Substitutions in a minibinder against a mite peroxiredoxin domain protein

The target is a peroxiredoxin C-terminal domain-containing protein from Acariformes.

Target sequence: MLDANASNTLTVRAVFIIGPEKKVRAVISYPASTGRNFDEILRVVDSLQVTDKKQGLVTPVEWKVGGEYLVKPGCDAPKDARVVPLPSGKEYLKFTKGGD

Starting binder sequence: MFLAEFDNDGNPRILRVDEKKGKGVVKVIKDGKAEVLERKKNKPARELLYDFLKEIDKYPPVSEKEVKRFLRREKLIQKLLYKVEEKEFNQ

Predicted structure:
């Protein structure tokens, strides 16, 4: 498979998400042929903002705005946390609506 | 919060949104300077972000080289974003 930089001039549409410390937090780059989903770009913004405010929480796979958060392993879970059993018996999967 | 993309001439356009005040400022970085293109007020942050993204669809795509250049220039971009009267937007 040829390197895109070696075989053609690849054109893209890129969005940079820059945080409050004026550092780039995410880059979302699309081939020019792919229509962008603006809701997805804004979903990334929401995830970054929420997890910046809520120490110890991350957004899980397939997260939608308003959905549950995943508690980082080793972090204290809120009282409302829902623990999903794993076959191993370990409690890595702890979900919460917001830690209130 | 800031979103950045490239304008018709390949210059970075950067939106700063103050969600609490419902304000947005669009700047372009050209010739080592950040110049205000537009100020918006009395709008929810999501609408400001959406409008900014829709405006970008009017512009041609850029090379991956331009994307890499933007990332290498992050420190310069930080300086330029700090030059504006930022106290109203940092709260």
């Amino acid at each position: 498979m040829l390197d895109a930089n070696a075989s053609n001039t690849l054109t893209v549409r890129a969005v940079f998400i820059i945080g409050p410390e004026k550092k780039v937090r995410a880059v979302i780059s699309y081939p020019a042929s792919t229509g962008r989903n603006f809701d997805e770009i804004l979903r990334v913004v929401d995830s970054l903002q929420v997890t910046d405010k809520k120490q110890g929480l991350v957004t899980p796979v397939e997260w939608k705005v308003g959905g549950e958060y995943l508690v980082k392993p080793g972090c204290d879970a809120p009282k409302d946390a829902r623990v999903v059993p794993l076959p191993s018996g370990k409690e890595y999967l702890k979900f919460t609506k917001g830690g209130d | 919060m800031f979103l950045a993309e490239f304008d018709n001439d390949g210059n970075p356009r950067i939106l700063r949104v103050d969600e609490k005040k419902g304000k947005g400022v669009v700047k372009v970085i050209k010739d080592g300077k950040a110049e205000v293109l537009e100020r918006k007020k009395n709008k929810p942050a999501r609408e400001l972000l959406y409008d900014f993204l829709k405006e970008i669809d009017k512009y041609p795509p850029v090379s991956e080289k331009e994307v890499k250049r933007f990332l290498r220039r992050e420190k310069l971009i930080q300086k330029l974003l700090y030059k504006v009267e930022e106290k109203e937007f940092n709260q």

All structures and binding outcomes described here are computed predictions, and none has been measured.

1. Problem: What does A4V+E5R, in the binder's first strand, do to the starting design? Solution: It is predicted to be damaging. Binder Ala4 originally pairs backbones with target Phe16, and binder Glu5 forms a salt bridge with target Arg36. The mutant cannot be placed reliably. Crowding by valine or repulsion between arginines could be responsible, and the starting design stays.

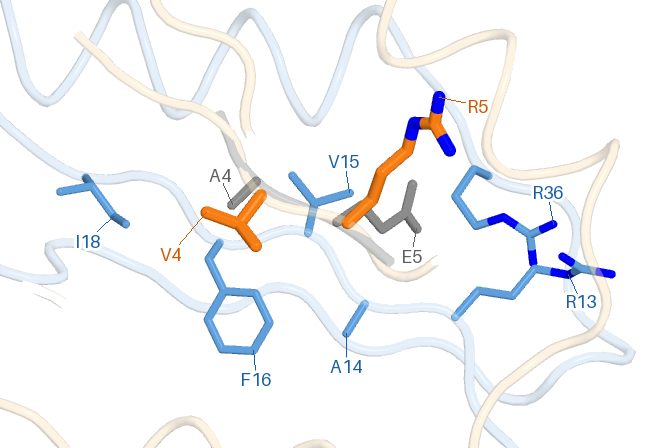
A4V+E5R near target Arg13, Ala14, Val15, Phe16, Ile18 and Arg36, with old side chains gray, new ones orange and target residues blue. Throughout, dashed lines are the polar contacts of just the one model drawn; the text goes by what most predictions agree on, which may be fewer bonds.

2. Problem: How does the starting design respond to F2N+K33V, in its first and fourth strands? Solution: The pair is predicted to be advantageous and is carried forward. Binder Asn2 gives up phenylalanine's packing against target Ile18 and Lys22 but keeps the backbone hydrogen bond to Ile18, while binder Met1 gains contact with target Gly19 and Leu48. Binder position 33 makes no lasting contact either way. The strand's tip may settle better, though neither substitution is tested alone.

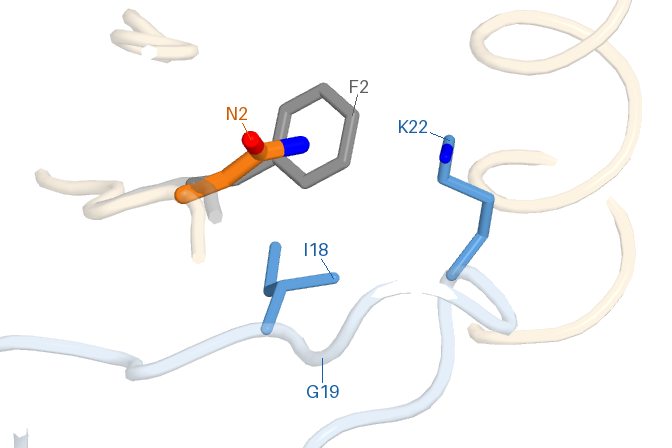
F2N beside target Ile18, Gly19 and Lys22.

3. Problem: What follows from A4D+I56M+L71I, spanning the binder's first strand and both helices? Solution: The combination is predicted to be severely damaging, leaving no dependable pose. In the best design so far, binder Ala4 and Leu71 both lie against target Phe16, while binder Ile56 grazes target Arg36. Burying aspartate's charge beside an aromatic ring may be costly, as may isoleucine's different branching.

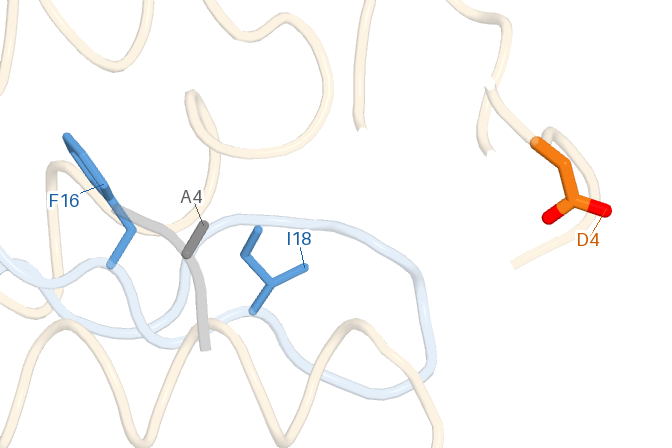
A4D overlaid on the earlier design's pose, with target Phe16 and Ile18.

4. Problem: How does E5L+D57E, in the binder's first strand and first helix, fare? Solution: This mutant is predicted to be damaging. Binder Glu5 and Asp57 both form salt bridges with target Arg36, and neither replacement does, although Glu57 still rests on target Phe38. The bridge from binder Arg46 to target Asp39 also disappears. Leaving target Arg36 without any acidic partner is a plausible cause.

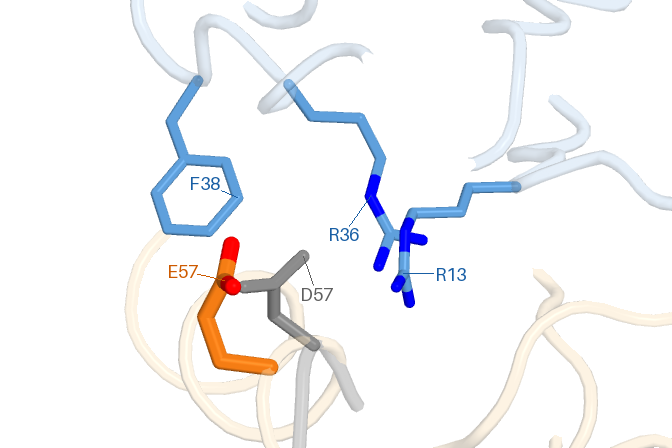
D57E with target Arg13, Arg36 and Phe38.

5. Problem: What happens when R46K+Y50K puts lysines in the binder's first helix? Solution: The predicted effect is very damaging, and the binding position becomes uncertain. Binder Arg46 ordinarily bridges to target Asp39 and Asp46, and binder Tyr50 covers target Phe38 and Leu42. Lysine keeps arginine's charge but lacks its forked hydrogen-bonding group, and probably covers a hydrophobic patch less well than a ring.

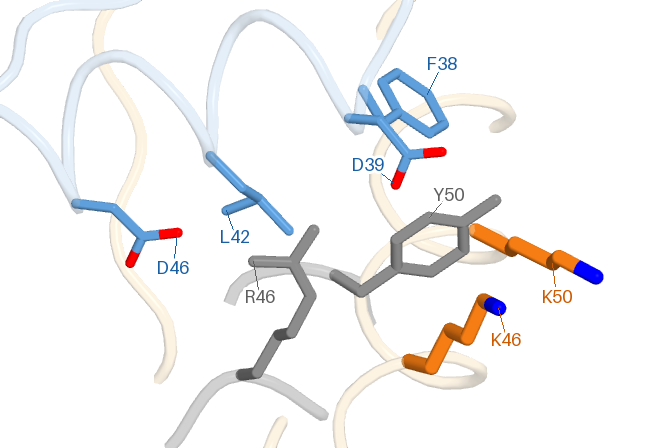
R46K+Y50K superimposed on the earlier pose, with target Phe38, Asp39, Leu42 and Asp46.

6. Problem: What is the effect of L49M+P60K+E74Q, in the binder's helices and the loop between them? Solution: It is predicted to be damaging. Binder Met49 adds target Val45 to the existing Leu42 contact, and binder position 60 still only brushes target Arg13. Binder Gln74 keeps the hydrogen bond to target Val24 but leaves Lys23. Binder Gln78 and Leu81 release target Glu21 and Lys22, respectively, which may explain the result without identifying the substitution responsible.

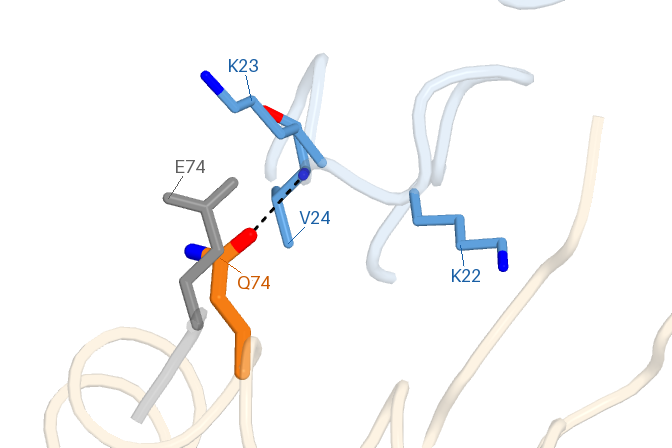
E74Q next to target Lys22, Lys23 and Val24.

7. Problem: Where does F70H+E74T, in the second helix, leave the binder? Solution: The pair is predicted to be highly damaging, with no trustworthy placement. Beforehand, binder Phe70 meets target Phe16, and binder Glu74 hydrogen-bonds to the backbone of target Val24. Histidine is more polar than phenylalanine and threonine is shorter than glutamate, so both interactions may suffer.

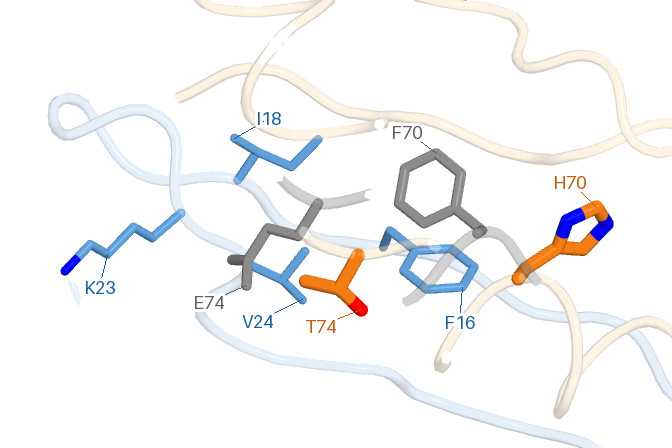
F70H+E74T with target Phe16, Ile18, Lys23 and Val24.

8. Problem: How does L53E+V67K+E74N, across both binder helices, compare with the best design so far? Solution: It is predicted to be severely damaging, and no clear pose emerges. Binder Leu53 normally nestles among target Val15, Phe38, Ile41 and Leu42, with binder Val67 against target Ala14 and Phe16. Charges probably suit these hydrophobic sites poorly, and binder Asn74 may fall short of target Val24.

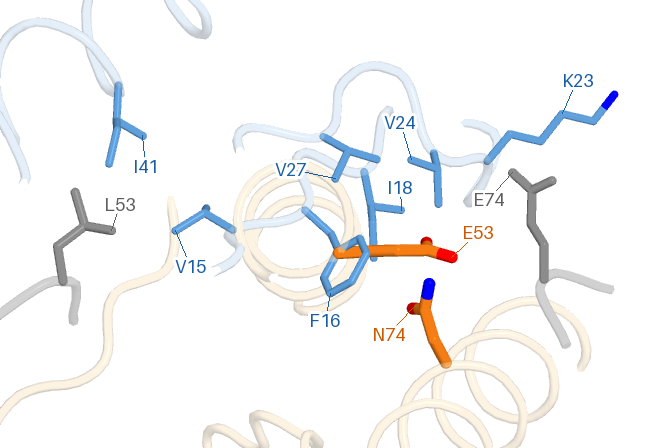
L53E+E74N overlaid on the earlier pose, with target Val15, Phe16, Ile18, Lys23, Val24, Val27 and Ile41.

9. Problem: What comes of L49M+E64D+L81R, also in the binder's helices? Solution: This set is predicted to be very damaging. Binder Glu64 lies along target Leu10 and Val12 and pairs backbones with Leu10, whereas Asp64 hardly reaches them. Binder Arg81 largely loses leucine's contact with target Lys22, perhaps through charge repulsion. Binder Met49 again reaches target Val45, but binder Glu74 loses its hydrogen bond to target Val24.

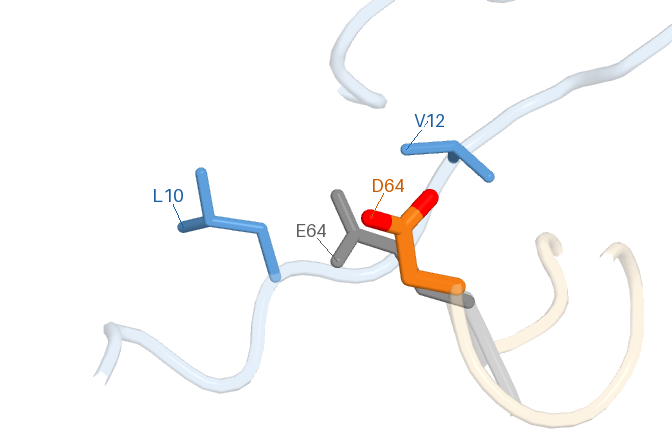
E64D beside target Leu10 and Val12.

10. Problem: What does S63G+E74D do in the binder's connecting loop and second helix? Solution: The mutant is predicted to be strongly damaging. Binder position 63 remains marginal to target Leu10, but binder Asp74 loses glutamate's hold on target Lys23 and Val24. Binder Glu64 also slips off target Val12. Since aspartate keeps the charge, its shorter reach is a likely factor, although glycine may also loosen the loop.

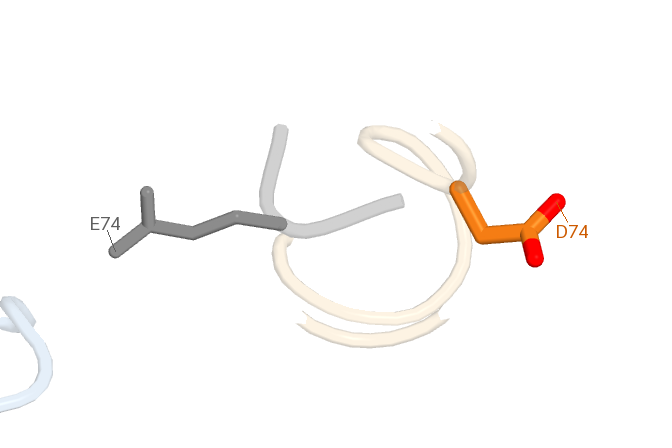
E74D with the old binder overlaid on the new pose and no target residue near enough to draw.

11. Problem: How does the binder take L49M+E74L, with a substitution in each helix? Solution: The change is predicted to be highly damaging and yields no reliable complex. In the best design so far, binder Leu49 touches target Leu42 and binder Glu74 bonds to the backbone of target Val24. A leucine side chain cannot make that hydrogen bond. Other mutants with Met49 retain a pose, which casts suspicion on Leu74 without proving it responsible.

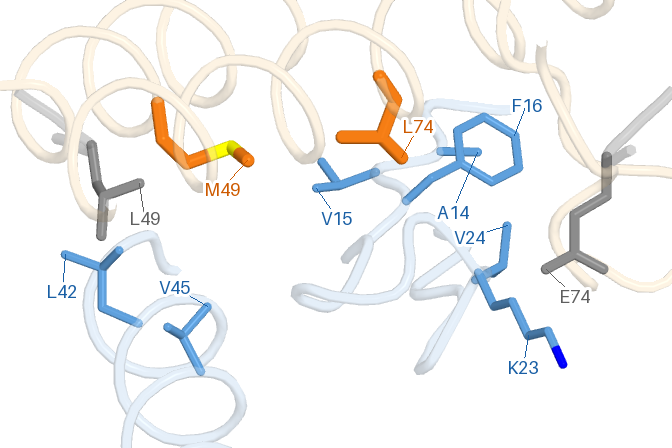
L49M+E74L set on the earlier pose, with target residues including Lys23, Val24, Leu42 and Val45.

12. Problem: What results from P60E+L71I, in the binder's connecting loop and second helix? Solution: Together they are predicted to be severely damaging, and the pose is unresolved. Binder Pro60 only skims target Arg13, whereas binder Leu71 fits against target Phe16, Val24 and Val27. Both mutants containing Ile71 fare badly, suggesting that leucine's shape matters, though removing proline could also relax the loop.

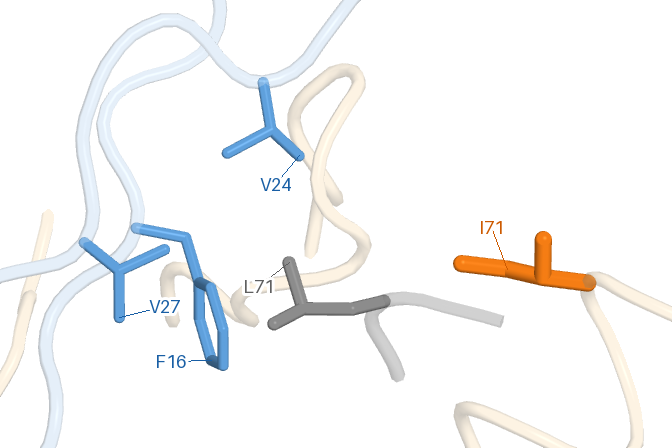
L71I superimposed on the earlier pose, with target Phe16, Val24 and Val27.

13. Problem: What if N2Y+L53W brings aromatic rings to the binder's first strand and first helix? Solution: The result is predicted to be very damaging, with no convincing placement. Binder Asn2 engages target Ile18 through its backbone, as phenylalanine does in the starting design, so a ring can fit there. Tryptophan seems the likelier difficulty, as it may overfill the site of binder Leu53 against the target helix.

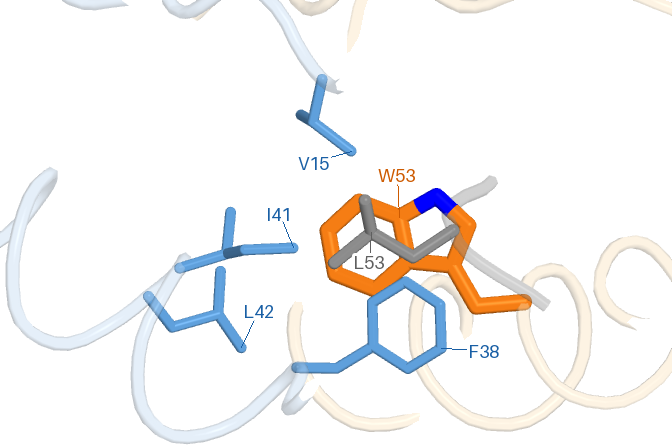
L53W among target Val15, Phe38, Ile41 and Leu42.

14. Problem: How does E5G+E74Q+L76I, in the binder's first strand and second helix, turn out? Solution: It is predicted to be advantageous, and all three substitutions join the best design so far. Binder Gly5 gives up the salt bridge to target Arg36, which binder Asp57 still partners. Binder Gln74 keeps the hydrogen bond to target Val24, and binder position 76 stays off the interface. Binder Tyr82 loses contact with target Glu21, so the contacts do not explain the gain.

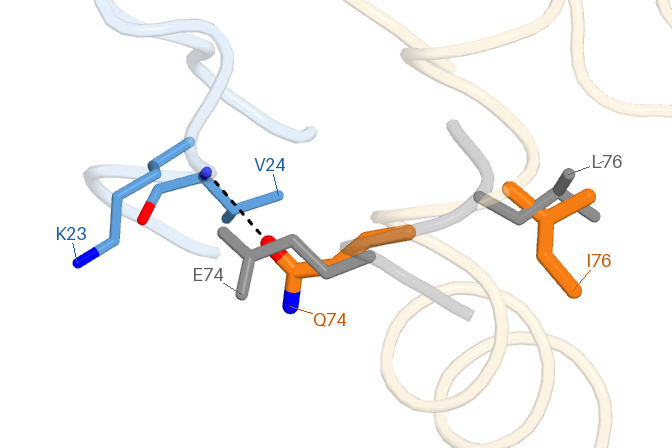
E74Q+L76I with target Lys23 and Val24.

15. Problem: What is the effect of R16L+K27I+R72K, in the binder's second and third strands and second helix? Solution: This mutant is predicted to be advantageous and is kept. Binder Arg16 holds a positive charge near target Lys22, whereas Leu16 packs against that lysine. Binder positions 27 and 72 have no stable target contact. Binder Asn2 gains hydrogen bonds to the backbone of target Ile18 and Gly19, though binder Arg46 loses its bridge to target Asp39. Relief of repulsion plausibly contributes, but it is not isolated.

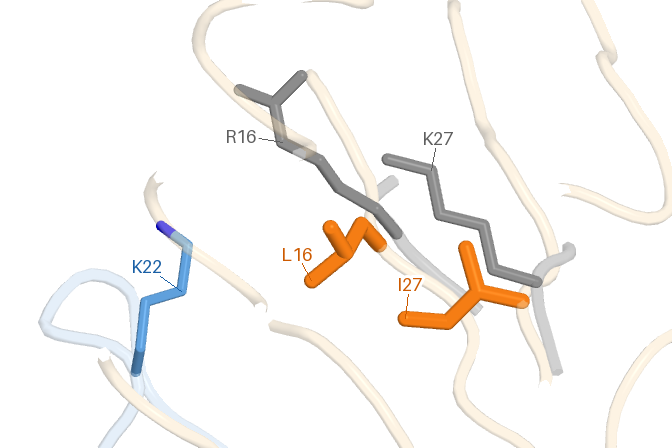
R16L+K27I with target Lys22.

16. Problem: What does L53F+E64S+L81V do in the binder's helices? Solution: It is predicted to be damaging. At binder position 53, phenylalanine trades target Val15 and Leu42 for Arg36 and Asn37. Binder Ser64 keeps its backbone bond to target Leu10 but stops packing against it, and binder Val81 no longer reaches target Ile18. Binder Asn2 also loses its newly gained hydrogen bonds. Poorer hydrophobic fit may outweigh the contacts added elsewhere.

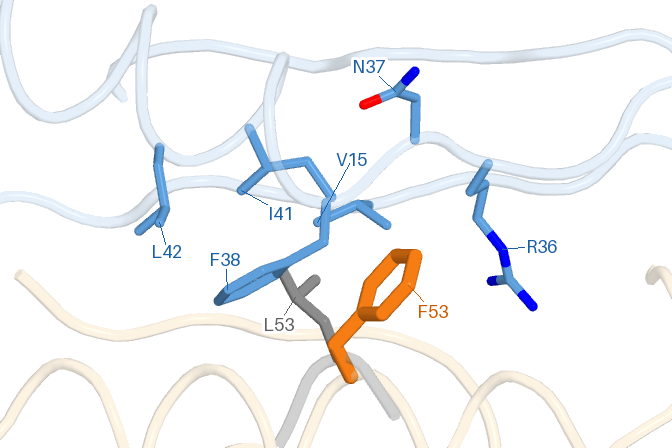
L53F amid target Val15, Arg36, Asn37, Phe38, Ile41 and Leu42.

17. Problem: How does L3I+Y50F+I56P, in the binder's first strand and first helix, fare? Solution: The combination is predicted to be damaging. Binder Ile3 loses leucine's packing against target Ile17, while binder Phe50 preserves tyrosine's contacts with target Phe38 and Leu42. Binder Pro56 makes no lasting contact, and its neighbor Asp57 lets go of target Arg36 and Phe38, possibly because proline distorts the helix.

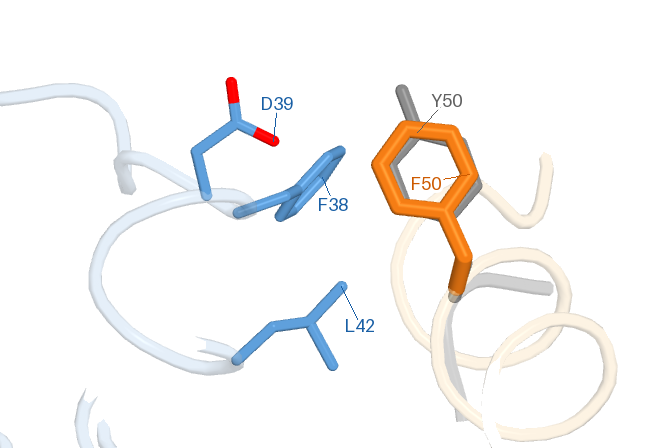
Y50F beside target Phe38, Asp39 and Leu42.

The best design overall is mutant 15, which carries F2N+E5G+R16L+K27I+K33V+R72K+E74Q+L76I. It is predicted to be far better than the starting design, and its interface is modelled with confidence.

Final binder sequence: MNLAGFDNDGNPRILLVDEKKGKGVVIVIKDGVAEVLERKKNKPARELLYDFLKEIDKYPPVSEKEVKRFLKRQKIIQKLLYKVEEKEFNQ

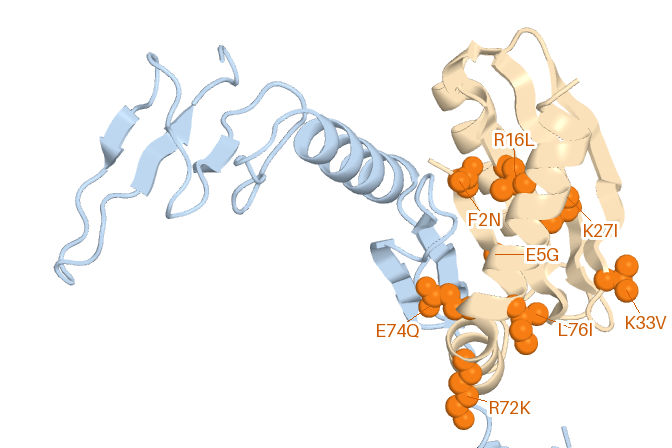
The whole final complex, with the target pale blue, the binder pale orange and side chains that differ from the start as orange spheres.

What does this target want from a binder? The predictions favor backbone pairing, from binder positions 2 and 4 to target Ile18 and Phe16 and from binder positions 62 and 64 to target Val12 and Leu10, supported by closely fitted hydrophobic side chains. Binder Ala4, Phe6, Val67, Phe70 and Leu71 surround target Phe16, while leucine at binder position 53 and an aromatic ring at 50 cover target Phe38 and Leu42.

Around that core, the predictions favor binder Asp57 opposite target Arg36, binder Arg46 opposite target Asp46, and leucines at binder positions 16 and 81 beside target Lys22. Binder position 74 appears to need a long polar side chain, glutamate or glutamine, that reaches target Val24. Because every mutant combines substitutions, the cautions are inferences: avoid charges in the hydrophobic patches, added bulk at binder positions 4 and 53, isoleucine at 71, proline at 56, and shorter or nonpolar side chains at 74.